Researcher: A phenylalanine on one of the target's helices sits amid the site, with methionines to one side and a loop tyrosine to the other. The target is a response regulator from Erythrobacteraceae, possibly just one domain of it.

Its sequence is: MNSEAMLRDLSVLIVEDEFIVAVGLENTFRNAGASDVTVIGNIADAWDAVRSTRFDFALLDIRLPDGYSFPLAMNLMAQEVPVVIHSGHAEIYHSARLPGIIFCPKPATPAEIVHASFKAIQFNGISKTAHLQETLH

The starting design, a 66-residue minibinder, is: SLKEEIKELREQIKQNKAKRKKLKKQLKKSKDEEEREDLEEQIQVTTFVIFLLKRELKIVKAEAAQ

Co-folded model of the target and the binder:
């Protein structure tokens, strides 16, 4: 009913190269109800994952060891996958009217991350809960 | 109003395109690797911001046409 179930049954992609940060993010999303969390530390492996697996949501750092995540983010948005950009630079391009993508500055609390993720998902209308509701109706 | 939102979005796109052009000129002249990396990052960020603004403009224009 609150943050514990906001991401229920979602398949989540996390692209983050710092191990401690990645573990914290994984725990945050699992505690918010995500059923499947994939953590990847570079752009090349993230592309492989996106091509082979359908994700309900993605959280991306801007800069990874092998480049910038923006082309990946654009591709995910074109596939109508909600995206959160998690970076220390996010505040310079944050916009309240950008459905399907939210910028979440570093550092962020678990609650802030879950909230940003939920907002991105709501604007795209992609979730198992919404699909399940439509099926049962 | 939606007309005012469209006008503002177009102005933001124009400003960001001008910023990106200036950054690309600076990158061509830059010889310092740290400065080049910073300029490349700013160009990437600005390019993504332009993409997002154009996407938002498309949405608002469709809304105004209803």
């Amino acid at each position: 009913m609150n943050s514990e179930a906001m991401l229920r049954d979602l398949s989540v992609l996390i692209v983050e190269d710092e191990f401690i940060v990645a573990v914290g993010l994984e725990n945050t999303f699992r505690n918010a109800g995500a059923s499947d969390v994939t953590v990847i530390g570079n752009i090349a492996d993230a592309w492989d994952a996106v091509r082979s697996t359908r994700f309900d949501f993605a959280l991306l750092d801007i800069r990874l060891p092998d480049g910038y995540s923006f082309p990946l983010a654009m591709n995910l948005m074109a596939q109508e996958v909600p995206v959160v950009i998690h970076s220390g630079h996010a505040e310079i391009y944050h916009s309240a009217r950008l459905p399907g993508i939210i910028f979440c500055p570093k550092p962020a609390t678990p609650a802030e991350i879950v909230h940003a993720s939920f907002k991105a998902i709501q604007f795209n209308g992609i979730s198992k809960t919404a699909h399940l509701q439509e099926t049962l109706h | 109003s939606l007309k005012e939102e469209i006008k503002e979005l177009r102005e933001q796109i124009k400003q960001n395109k001008a910023k990106r052009k200036k950054l690309k000129k600076q990158l061509k002249k830059s010889k310092d690797e740290e400065e080049r990396e910073d300029l490349e990052e700013q160009i990437q960020v600005t390019t993504f911001v332009i993409f997002l603004l154009k996407r938002e403009l498309k949405i608002v224009k469709a809304e105004a046409a209803q």

How do they meet?

Modeller: Mainly through the binder's second helix, which lies across that phenylalanine, F70, and the target's M74, M77 and I101. All structures and outcomes here are computed by structure prediction, with nothing measured in a lab.

Researcher: What happens with L52->F and E63->M in the binder?

Modeller: L52 rests against the target's M77, L98, I101 and F103, while E63 has no stable contact. Predicted binding is reduced, and the variant has no reliable pose. A ring may crowd the leucine's space, but the two swaps can't be separated.

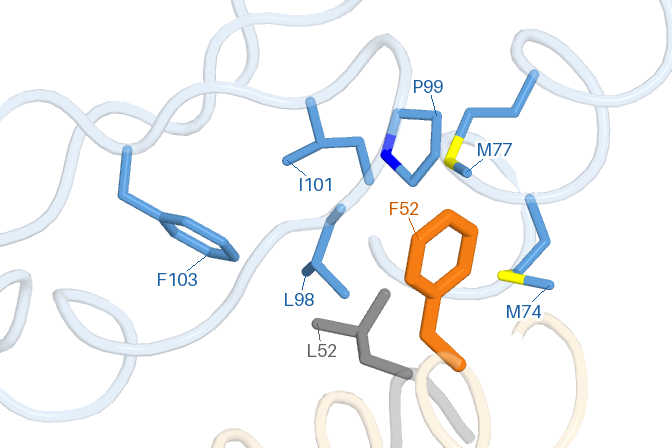
L52->F near the target's M77, L98 and I101, with the old side chain gray, the new one orange and target residues blue. Only one of the repeated predictions is pictured each time, with dashes for its possible hydrogen bonds; the text follows the consensus of the predictions, so the two can differ.

Researcher: And E41->F on the starting design?

Modeller: E41, on the second helix, forms a salt bridge with the target's R63 and touches Y68 and H89. The swap is expected to enhance affinity greatly, making this the current lead. The pose shifts, and F41 meets Y68, F70, H89 and E91. Elsewhere, binder V49 gains L98, while L52 loses F103 and R55 loses its hydrogen bond to the P99 backbone. Burying a ring among aromatic neighbours probably outweighs the salt bridge.

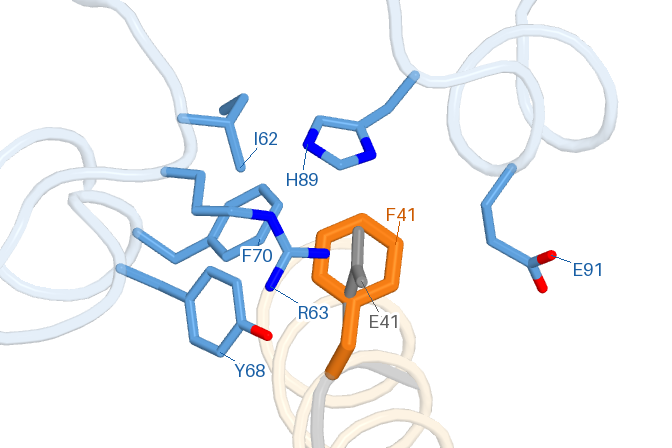
E41->F among the target's R63, Y68, F70 and H89, with the old binder laid onto the new pose.

Researcher: What about F41->W with T47->Y?

Modeller: F41 has the aromatic neighbours just described, and nearby T47 only grazes the target's M74. Predicted binding is sharply reduced. W41 keeps the same partners and adds I62, and Y47 still just grazes M74, so the contacts don't explain the loss.

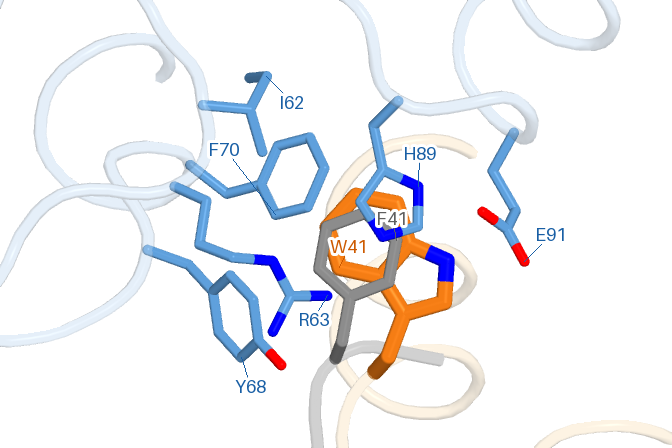
F41->W beside the target's I62, Y68, F70 and H89.

Researcher: What does L2->Y do, at the start of the first helix?

Modeller: L2 brushes the target's T135. Predicted binding is essentially unchanged. Y2 finds no lasting partner, suggesting that this contact matters little.

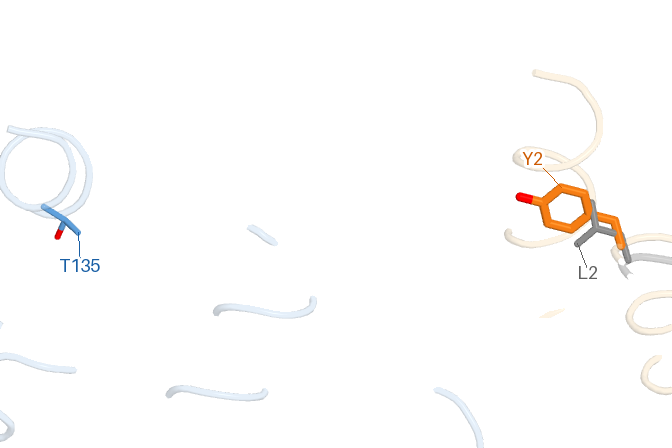
L2->Y near the target's T135.

Researcher: How does F51->L fare?

Modeller: F51, on the second helix, covers the target's M74 and M77. A large reduction in affinity is expected. Of that pair, L51 reaches only M74. The pose shifts, with binder F41 losing F70 and F48 losing M77, although L52 gains M74 and R55 hydrogen-bonds to the M77 backbone. Methionines sit well against aromatic faces, and leucine probably offers too little surface.

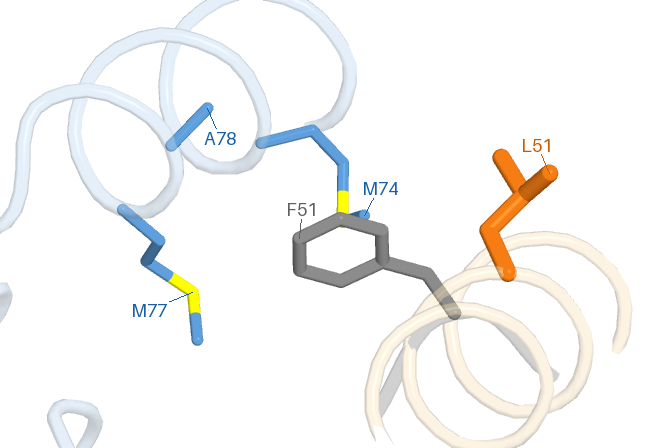
F51->L beside the target's M74, M77 and A78.

Researcher: And the charge reversal E56->K?

Modeller: E56, late in the second helix, leans on P99 in a target loop. Predicted binding stays about level. K56 touches P99 too, while binder R55 gains a hydrogen bond to the M77 backbone and V49 loses L98. The sign of the charge seems unimportant beside this uncharged proline.

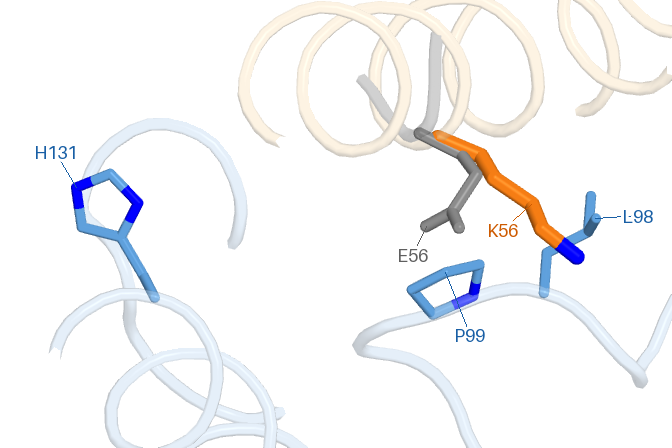
E56->K near the target's L98 and P99.

Researcher: What comes of R55->T with Q66->N?

Modeller: R55 lightly touches the target's M77, G100 and N124, and Q66, the binder's last residue, has no regular partner. The pair is expected to reduce affinity. Neither new residue holds a contact. Threonine is short and less suited to a helix, which might matter, but its effect isn't isolated.

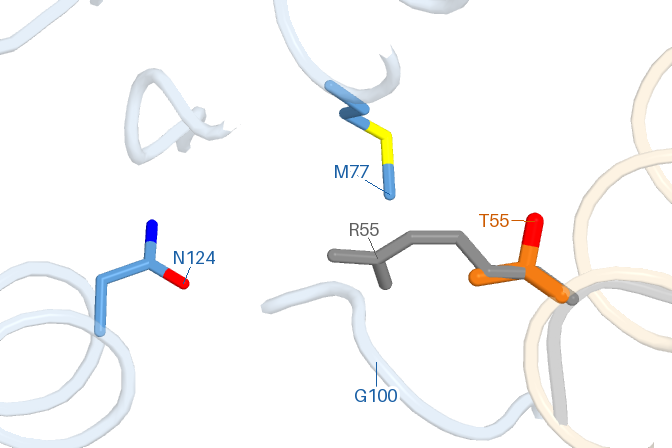
R55->T near the target's M77, G100 and N124.

Researcher: How about F41->Y with F48->Q?

Modeller: F41 sits by the target's Y68, F70, H89 and E91, and F48, mid-helix, lies against F70, M74, M77 and I101. Predicted binding is greatly reduced. The binder adopts a different pose, with Y41 at A78 and Q48 touching only M74. A polar amide seems a poor match for that greasy centre, though the tyrosine could contribute.

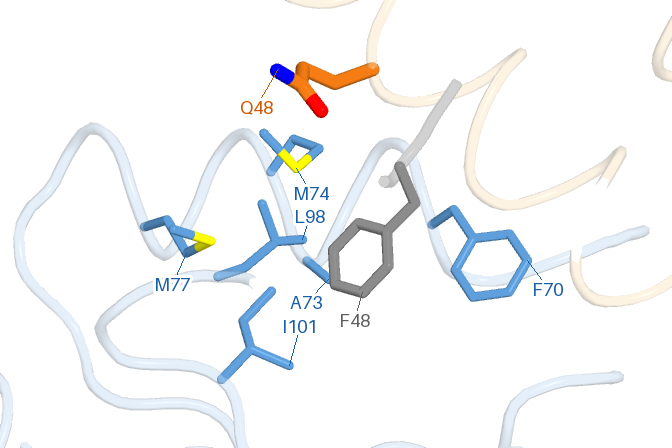
F48->Q among the target's F70, M74, M77 and I101.

Researcher: What of F51->M with V60->N?

Modeller: F51 spans the target's two methionines, whereas V60, farther along the helix, has no consistent contact. Expected affinity is much reduced. N60 stays unengaged, and M51 keeps only M74. In a shifted pose, binder F41 again loses F70 and F48 loses M77, while V45 gains I92 and L52 gains M74. The resemblance to F51->L points toward the missing ring, without clearing V60->N.

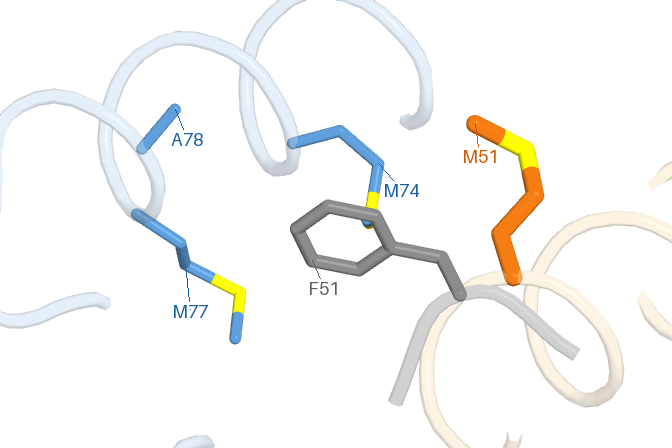
F51->M beside the target's M74, M77 and A78.

Researcher: And K19->H with E56->I?

Modeller: K19, in the first helix, has no persistent target contact, and E56 touches P99. Here predicted binding is reduced. The pose shifts, I56 meets L98 instead, and H19 gains nothing. Branched isoleucine may sit differently against the loop, but either swap could be responsible.

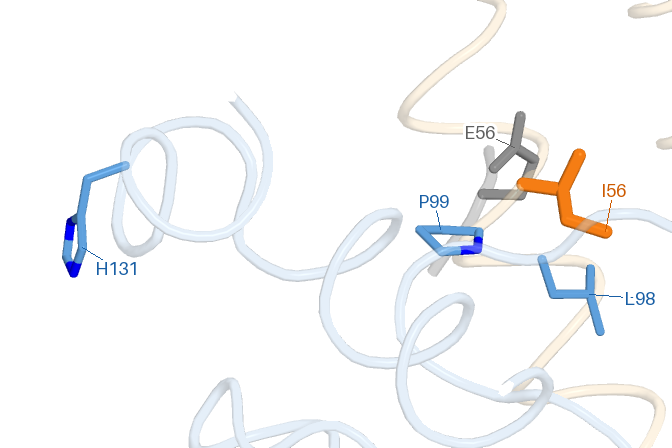
E56->I near the target's L98 and P99.

Researcher: What does F41->Q do alone?

Modeller: It replaces the ring lying against the target's Y68, F70, H89 and E91, and is expected to reduce affinity. Q41 retains only Y68, presumably because a slim polar chain can't cover the same surface.

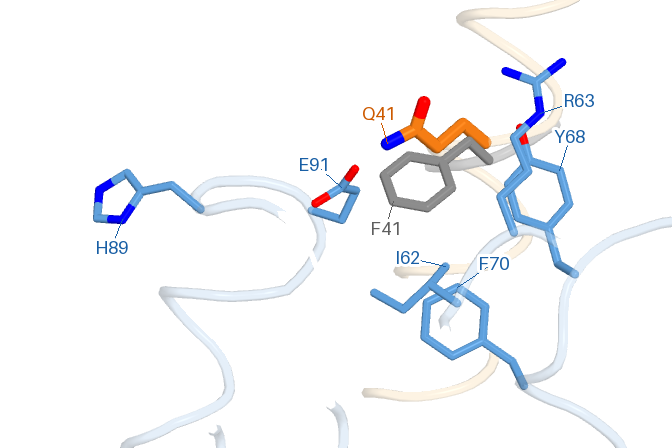
F41->Q beside the target's Y68, F70, H89 and E91.

Researcher: And F41->N?

Modeller: The same ring contacts are at stake, and predicted binding is strongly reduced. N41 also keeps only Y68, and the pose shifts. Its shorter reach and weaker helix preference may explain why it fares worse than glutamine.

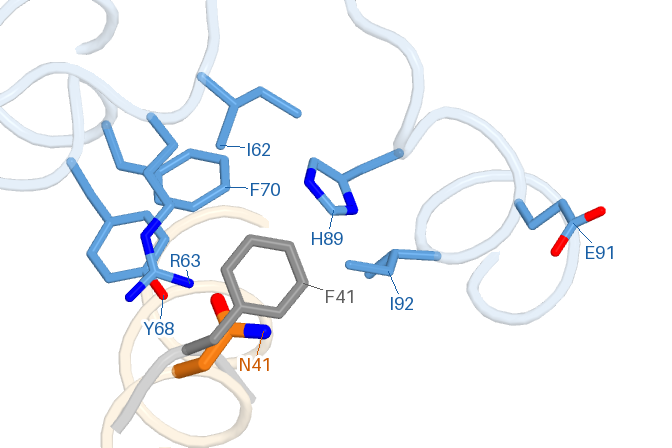
F41->N beside the target's Y68, F70, H89 and E91.

Researcher: How does F48->L turn out?

Modeller: F48 lies among the target's F70, M74, M77 and I101. The swap is expected to reduce affinity substantially. L48 loses M77 while keeping the others. Being hydrophobic is apparently not enough here, and the ring's breadth probably matters.

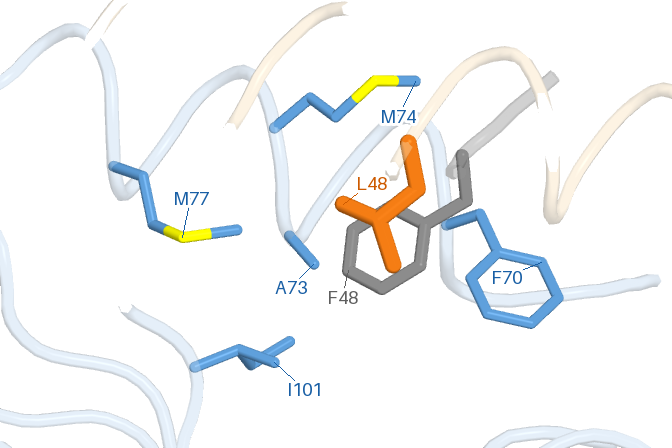
F48->L among the target's F70, M74, M77 and I101.

Researcher: What about Q44->L with L52->D?

Modeller: Q44, a turn from F41, touches the target's Y68 and F70, and L52 nestles against M77, L98 and I101. Predicted binding is heavily reduced, with no trustworthy pose. Burying an aspartate among nonpolar residues would be costly, making it the likelier cause, though neither swap appears alone.

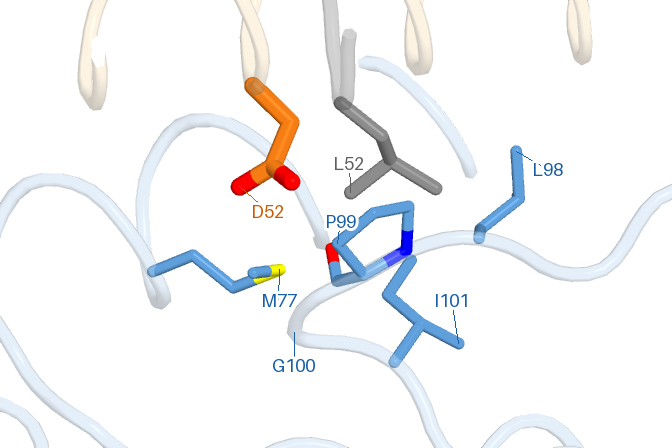
L52->D near the target's M77, L98 and I101.

Researcher: And V45->Y with E56->R?

Modeller: In the current lead, V45 on the second helix touches only the target's F70, and E56 touches P99. Predicted binding is improved, and both swaps carry forward into a new lead. Y45 contacts F70 and I92 and hydrogen-bonds to S95, while R56 stays on P99. Tyrosine offers both a broad ring and a polar tip, which plausibly helps, but the gain belongs to the pair.

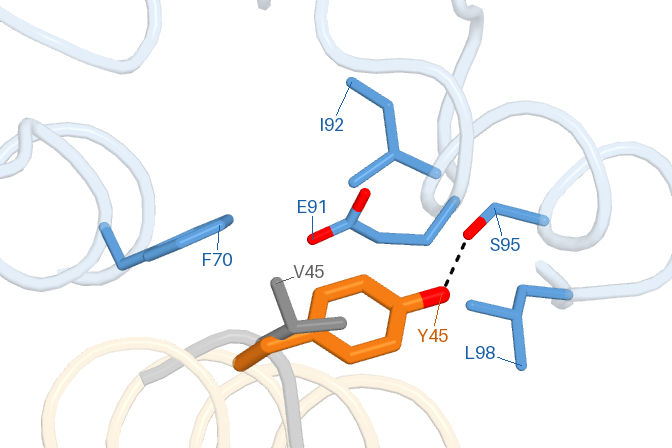
V45->Y among the target's F70, I92 and S95.

Researcher: From there, what do F51->L and L53->Q do?

Modeller: F51 covers the target's M74 and M77, and L53 rests on P99. Together the swaps are expected to reduce affinity markedly. L51 loses M77, as does binder F48, and Q53 only skims P99. New contacts from Y45 to S95, F48 to A73 and L52 to M74 don't compensate. This echoes F51->L alone, so the cost of L53->Q is unclear.

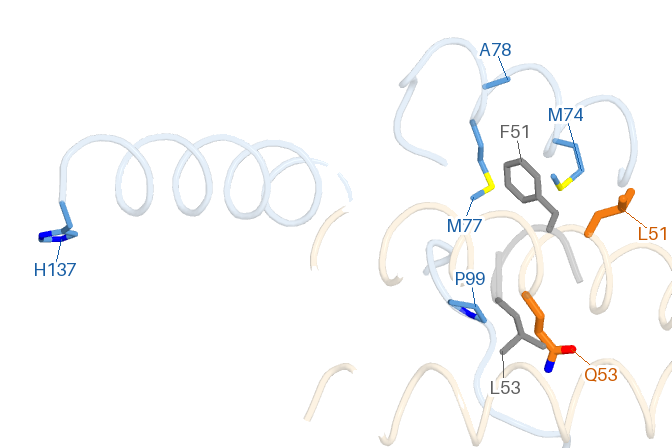
F51->L and L53->Q near the target's M74, M77 and P99.

Researcher: How about F41->K with F51->W?

Modeller: F41 meets the target's Y68, F70, H89 and E91, and F51 meets the methionines. Predicted binding is reduced. K41 keeps Y68 and forms a salt bridge with E91, but loses F70 and H89, and binder Q44 loses Y68. W51 keeps both methionines and adds A78. Losing the ring at 41 may be the cost, leaving tryptophan's own effect unknown.

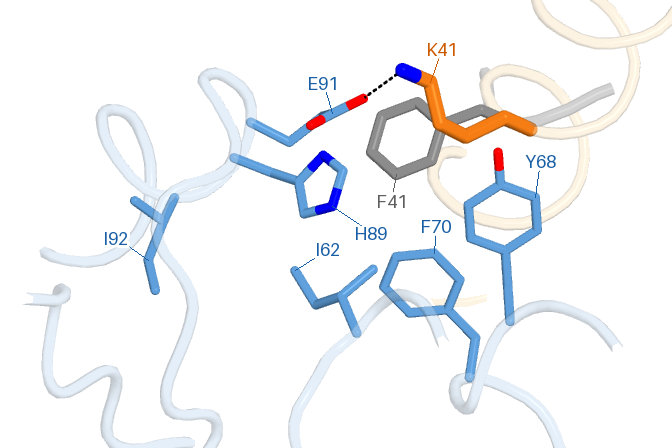
F41->K beside the target's Y68, F70, H89 and E91.

Researcher: What happens with R55->K?

Modeller: R55 has only glancing contact with the target's M77, G100 and N124. Expected affinity is about the same. K55 forms a salt bridge with E80, and binder F51 gains A78. A charge pair at the rim may add little because water competes for it.

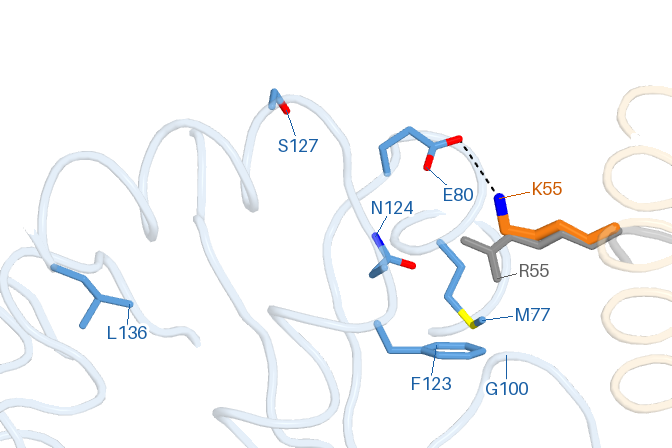
R55->K near the target's M77, E80, G100 and N124.

Researcher: And K29->A?

Modeller: K29, in the first helix, makes no sustained target contact. Predicted binding is effectively unchanged. A29 makes none either, as fits a position outside the interface.

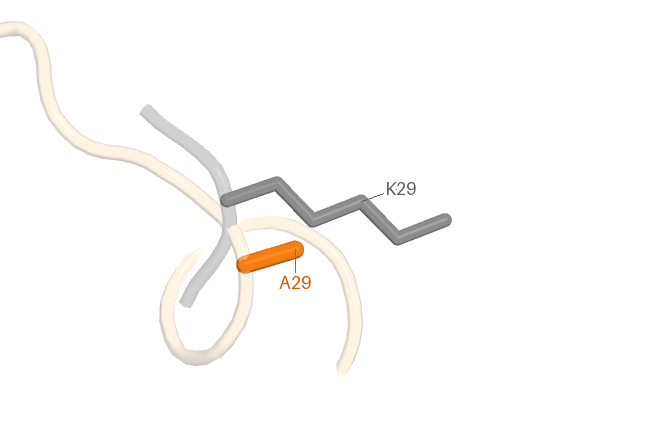
K29->A, with no target residue close enough to be drawn.

Researcher: Which design comes out best overall?

Modeller: The one carrying E41->F, V45->Y and E56->R. Its predicted binding is greatly improved over the start, and its modelled interface is confident.

Its sequence is: SLKEEIKELREQIKQNKAKRKKLKKQLKKSKDEEEREDLEFQIQYTTFVIFLLKRRLKIVKAEAAQ

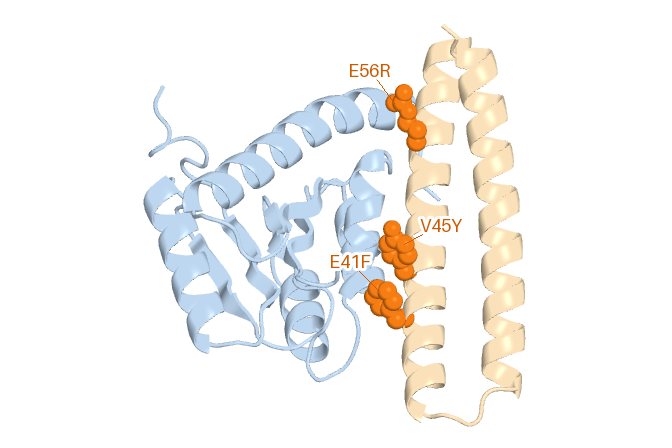
The final complex, with the target pale blue, the binder pale orange and side chains that differ from the start as orange spheres.

Researcher: So what does this target want from a binder?

Modeller: The predictions favor a helix with an aromatic, largely nonpolar face. They favor phenylalanine at binder position 41 against the target's Y68, F70 and H89, at 48 against F70, M74, M77 and I101, and at 51 across the methionines. Tyrosine at 45, reaching I92 and S95, is supported in combination with arginine at 56. Leucine at 52 looks worth keeping against M77, L98 and I101, though it was only changed alongside other residues. Q44, V49 and L53 complete the face at Y68, L98 and P99, and lysine is tolerated at 55 and 56.

The predictions argue against polar replacements at 41, against shrinking the rings at 48 or 51 and, less certainly, against a ring or a charge at 52. Covering the nonpolar surface appears to matter more than adding salt bridges around it.